The surface this binder covered belonged to a bacterial RidA family protein. It ran from a charged helix across several neighboring loops, with acidic side chains and a few arginines scattered along the way. Against it lay a helical minibinder of 92 residues. The structures were all models, so please take every effect on binding as a prediction rather than a measurement.

The target sequence: MPASPFPHIYNTDQAPKAIGPYSQAAAAGDLLFISGQLPIDPQTGEFASGGIEERSRQCLNNVTAIAQAAETDLSRAVKVNIYLTDMGNFERVNRVYAEYFAGEPPARLAIQVAGLPKNADIEIEAVISL

The starting binder: VSERARERSKRRRAEQESPEFQERVRQLHAAAPEIRAALEAKHARGEISDEDFAHDMRIYENAKKIIDNPKILDRIAARHFAQVAEKFLGHQ

The two are predicted to dock like this:
């Protein structure tokens, strides 16, 4: 019999735990779909303090931790979506982003949204090759 | 652990056991201190700001973590680090 058609679920305590009806990540075939990451420090449960740079790093560190639970990493990212409540932050976010996507970067979306969970100012989701 | 995850793990381990891949990884690990030294020297000469130095060091550190992690190290990870090395050393 082939493997189950249902996605394989991944989680880690190195990223914020799911607090609703979603998983941190699910794999289908050779793609890992990582839930949007708020800039929450998994050790404190609070937003990373400081500016948008610190929160951007926290989002990307959370994505990285989840990818590593599936034995992959951002070097294999195929799509990244960035959601901001203020596009005035884009250049500052983009500079932090470059620290994580050296070399051949993935496809990307960056947009302004009306709001994010917990009144966050940034959320980042990714699809990563396994 | 799914069957697909086990197959990916086996492929990665087999790749990591290749003498050609091991030599490539040794070369990349040897390049790592050269990248750090180049960044530190550029900073010491005043050619980049403290902020630009920290930014570039984070690029290097993020790439280094990938090649140091045997659970994710493969040909794609090695190519990624080689691209970072080219960026900072002007060669591969």

At the outset, the binder's first helix offered arginines to the target's Asp30 and Glu71. Its third helix lay along the target's Arg95 and Glu99, while the following loop and fourth helix covered the target's stretch from Glu71 to Arg76. This was our initial working design, meaning the best so far, on which each new design was built and against which it was judged.

We began with R12Y, H55K, I72W and A77S. The binder's Arg12 had formed a salt bridge with the target's Glu71, and His55 had hydrogen-bonded to the target's Glu99. Ile72 had rested on the target's loop from Glu71 to Asp73, and Ala77 had grazed its Ser75. The predicted loss was large, and the binder could no longer be placed reliably. Removing a salt bridge or crowding the loop with tryptophan might have contributed, but the mutations could not be separated.

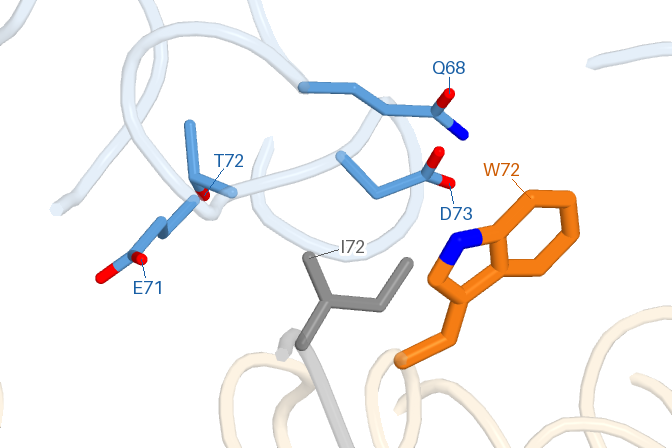
I72W overlaid on the earlier pose near the target's Gln68 and Glu71 to Asp73, with the old side chain gray, the new one orange and target residues blue. These views use one predicted model apiece and draw its polar contacts as dashes; only those that persist from model to model count as bonds in the text.

Next came V1M, K71R, D74E and I76L. The binder's Val1 and Lys71 had only brushed the target, whereas Asp74 had paired with the target's Arg76 and Ile76 had leaned against it. This was a poorer predicted binder. Both contacts with that arginine survived, but the longer Glu74 also came near the target's Asp73, so repulsion may have played a part.

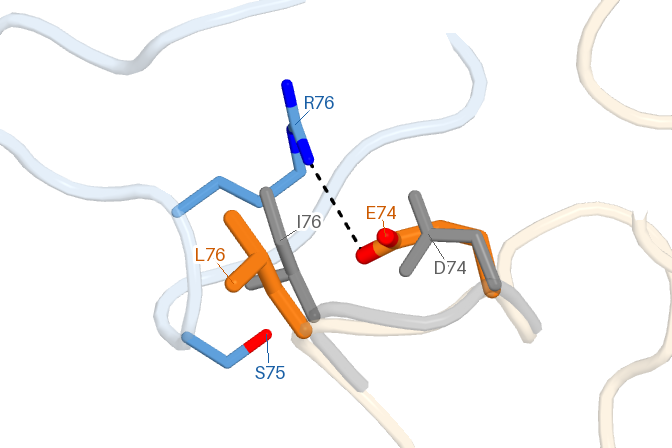
D74E and I76L beside the target's Ser75 and Arg76.

N62I and I66R both sat in the third helix. Asn62 had hydrogen-bonded to the backbone of the target's Glu99, and Ile66 had touched the target's Asp73. The pair came out ahead in the prediction and became the working design. Ile62 now nestled against the target's Glu99 and Tyr100, while Arg66 made a salt bridge to its Asp73, touched its Ser75 and hydrogen-bonded to its Tyr100 backbone. Nonpolar packing and a well-placed positive charge plausibly outweighed contacts lost at the binder's Ser2 and Gln83, though neither mutation could claim the credit alone.

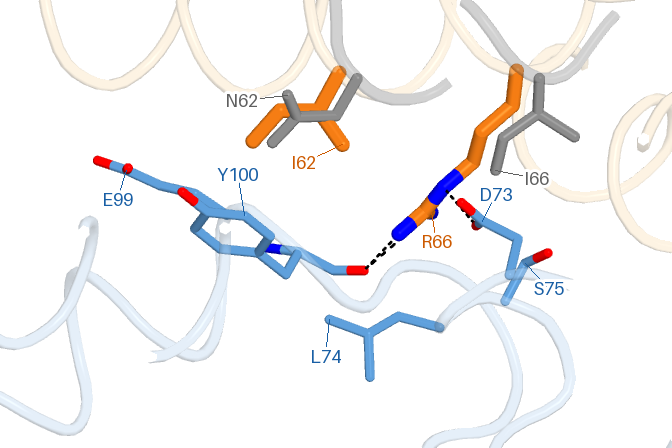
I66R and N62I with the target's Asp73, Ser75, Glu99 and Tyr100.

In the fourth helix we then had H80T and F81L. His80 by now only skimmed the target's Ala102, and Phe81 had no lasting contact. The predicted effect was strongly negative, leaving no trustworthy pose. Such faint contacts did not explain it, although the phenylalanine might have supported the binder's own fold.

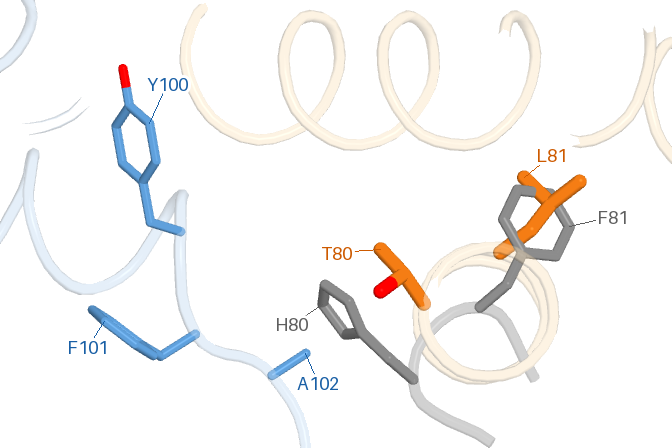
H80T and F81L overlaid on the earlier pose, near the target's Tyr100 to Ala102.

I62T changed just the isoleucine lying against the target's Glu99 and Tyr100. This design was expected to be a much weaker binder, and its placement became uncertain. Threonine is branched like isoleucine but smaller and more polar, so it probably could not supply the same packing.

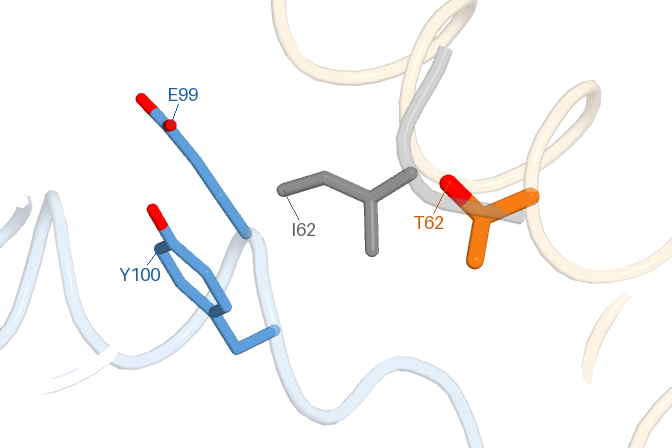
I62T next to the target's Glu99 and Tyr100.

Then came R4E, E51T, N69P and D74T. The binder's Arg4 and Asp74 had made salt bridges with the target's Asp30 and Arg76, respectively, while Glu51 and Asn69 had been marginal contacts. The design fell far behind in the prediction, with no dependable binding mode. Putting an acid opposite the target's Asp30 was one suspect, but so were the neutralized position 74 and the proline's constraint on the loop.

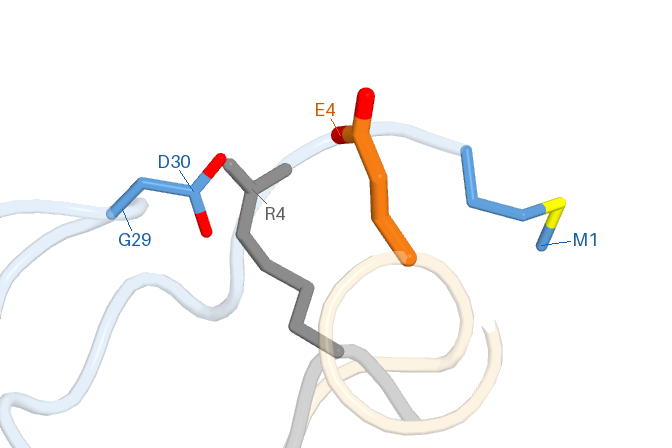
R4E overlaid on the earlier pose, near the target's Met1, Gly29 and Asp30.

R58H concerned a binder arginine with mixed surroundings: it formed a salt bridge with the target's Glu99 but also lay against the target's like-charged Arg57. The result was a predicted loss. His58 hydrogen-bonded to that glutamate and touched the target's Tyr100, and farther away the binder's Arg12 lost its salt bridge. The charge pair at position 58 was apparently worth more than relief from the repulsion.

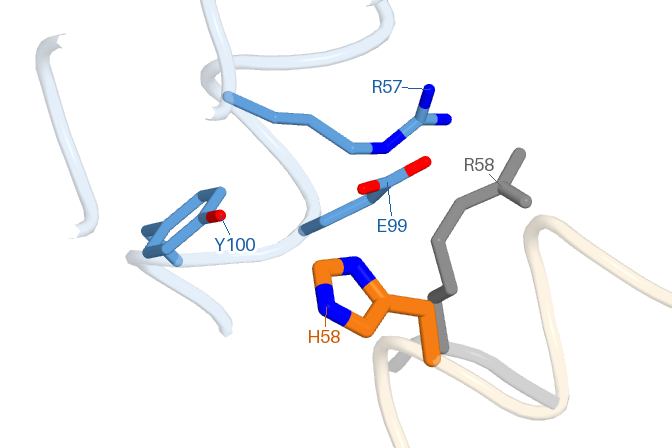
R58H among the target's Arg57, Glu99 and Tyr100.

The next design combined E51V, D52F, I62V and V84M. Asp52 had paired with the target's Arg95, Ile62 had lain on its Glu99 and Tyr100, and Glu51 and Val84 had scarcely reached the target. This was a far poorer predicted binder, without a credible pose. Losing the acid and trimming the isoleucine were both plausible causes.

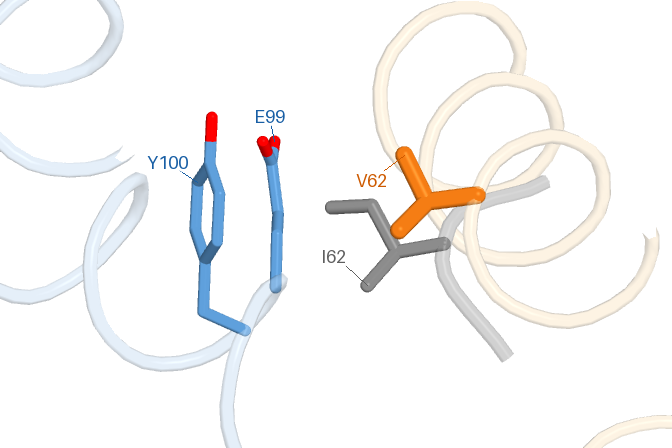
I62V overlaid on the earlier pose, beside the target's Glu99 and Tyr100.

Now consider I62M, K71R, I72H and I76A. The binder's Lys71 had been peripheral, but the isoleucines had covered the target's Glu99 and Tyr100, its Gln68 and Glu71 to Asp73, and its Ser75 and Arg76, respectively. The prediction put this design well behind. Met62 retained only the target's Tyr100, His72 only its Gln68 and Ala76 only its Ser75. The thinner packing probably mattered more than the backbone hydrogen bonds gained elsewhere.

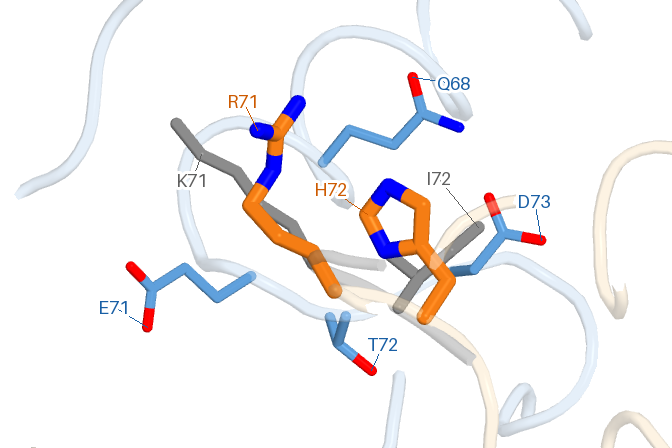
I72H and K71R near the target's Gln68 and Glu71 to Asp73.

S9A, H29R, H80D and A85K followed. Ser9 had grazed the target's Glu71 and His80 its Ala102, while His29 and Ala85 had no regular partners. Here we saw a predicted gain, and all four passed into the working design. Asp80 lightly touched the target's Ser75, Ala102 and Gly103, the others made no persistent contact, and the binder's Arg12 actually lost its salt bridge. The contacts left this gain unexplained.

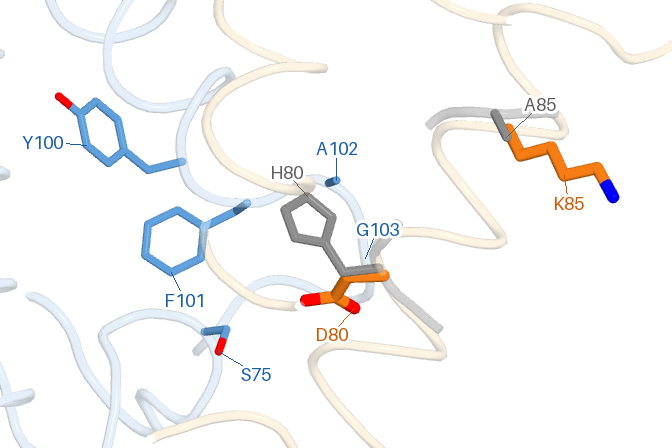
H80D and A85K, shown with the target's Ser75 and Tyr100 to Gly103.

R58A and I72A replaced the arginine paired with the target's Glu99 and the isoleucine spanning its Gln68, Thr72 and Asp73. The predicted effect was sharply negative. Ala58 still touched the glutamate but could not form a salt bridge, and Ala72 reached only the aspartate. Either the missing charge or the reduced coverage could have been responsible.

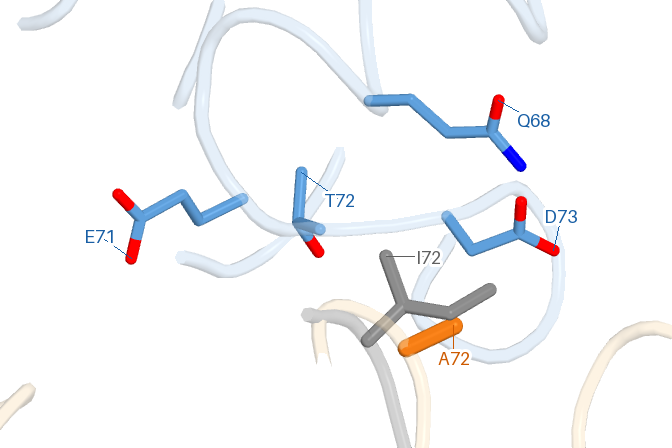
I72A facing the target's Gln68 and Glu71 to Asp73.

A14E altered a first-helix position with no sustained target contact. Predicted binding was essentially unchanged, and the mutation was not kept. The glutamate found no partner either, presumably because it lay too far from the target.

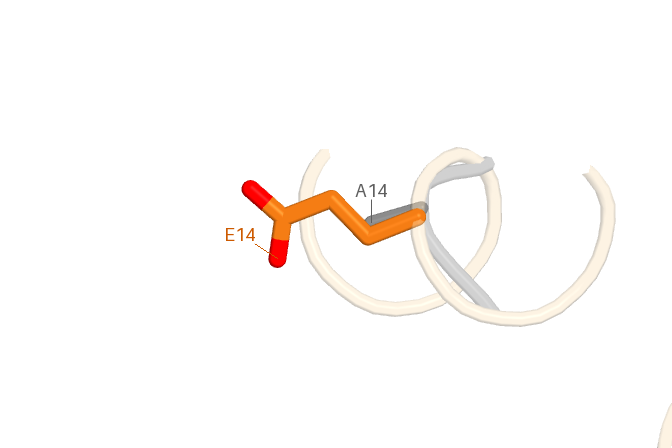
A14E, with no target residue close enough to draw.

With H55F we returned to the histidine that lay against the target's Arg95 and Glu99 and hydrogen-bonded to the latter. The design was expected to bind much more weakly. Phe55 touched both residues and added the target's Ala98, but the hydrogen bond disappeared, as did the distant salt bridge from the binder's Arg4. This suggested that extra nonpolar contact could not replace histidine's polar fit.

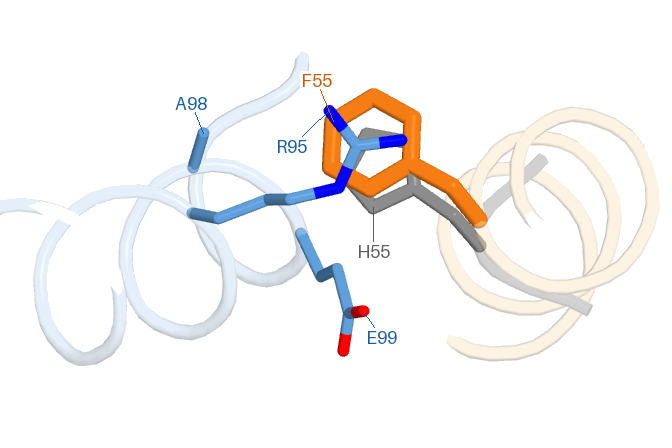
H55F against the target's Arg95, Ala98 and Glu99.

E51Q and I72Y came together. Glu51 had just reached the target's Arg95, and Ile72 had sat on its Gln68, Thr72 and Asp73. The outcome was a large predicted loss. Gln51 had no stable contact, and Tyr72 met the target's Gln68 and Glu71 while giving up its Thr72 and Asp73. The ring may have fitted this loop poorly, though the lost acid could also have counted.

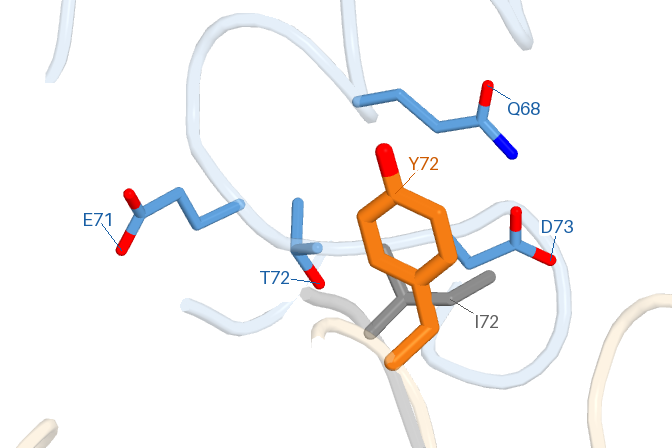
I72Y beside the target's Gln68 and Glu71 to Asp73.

E15L changed a first-helix glutamate that had no consistent partner on the target. It was a better predicted binder and became the working design. Leu15 also stayed clear of the target, but the binder's Arg12 regained its salt bridge with the target's Glu71. Perhaps the glutamate, one helical turn away, had been competing for that arginine.

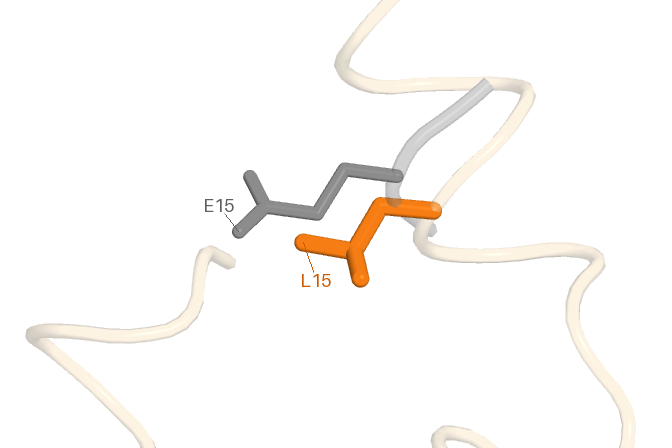
E15L, with no target residue near enough to be shown.

We then had R12Y, R58N, I62L and I76T. The arginines had paired with the target's Glu71 and Glu99, Ile62 had rested on its Glu99 and Tyr100, and Ile76 on its Ser75 and Arg76. This design came out far behind in the prediction and could not be positioned with confidence. Removing charge pairs while reshaping the packing probably cost too much, though no single culprit could be identified.

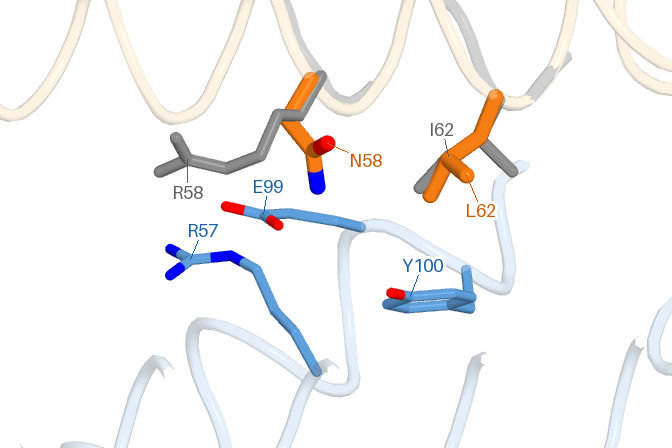
R58N and I62L overlaid on the earlier pose, near the target's Arg57, Glu99 and Tyr100.

The best design overall therefore carried S9A, E15L, H29R, N62I, I66R, H80D and A85K. It was a far better predicted binder than the start, with a confidently modeled interface.

Its sequence: VSERARERAKRRRALQESPEFQERVRQLRAAAPEIRAALEAKHARGEISDEDFAHDMRIYEIAKKRIDNPKILDRIAARDFAQVKEKFLGHQ

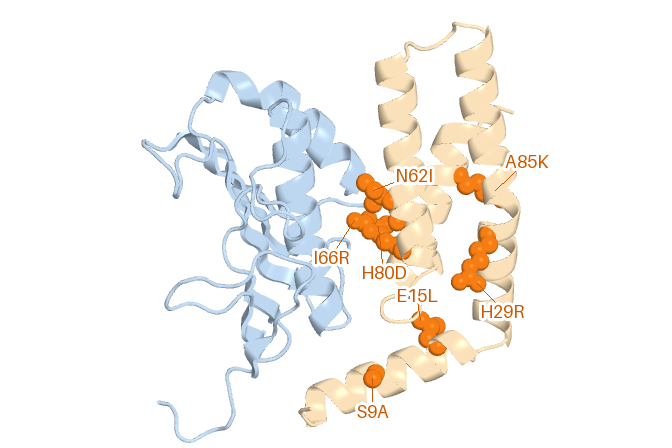
The final complex, with the target pale blue, the binder pale orange and side chains differing from the start as orange spheres.

So what did this target want? Around its Glu99 and Tyr100, the predictions favored a hydrogen-bonding histidine at binder position 55, a charged arginine at 58 and isoleucine's nonpolar bulk at 62, each supported by a single mutation. Elsewhere the evidence came from combined changes or modeled contacts. It favored binder arginines at 4 and 8 for the target's Asp30, at 12 for its Glu71 and at 66 for its Asp73. Binder aspartates at 52 and 74 suited the target's Arg95 and Arg76, and isoleucines at 72 and 76 covered its loop.

The predictions argued against phenylalanine at 55, histidine at 58 and threonine at 62. Less directly, they discouraged removing the charge pairs or making position 72 either tiny or aromatic. And beyond the contact surface, they favored leucine over glutamate at binder position 15, possibly because that left a neighboring arginine free to reach the target.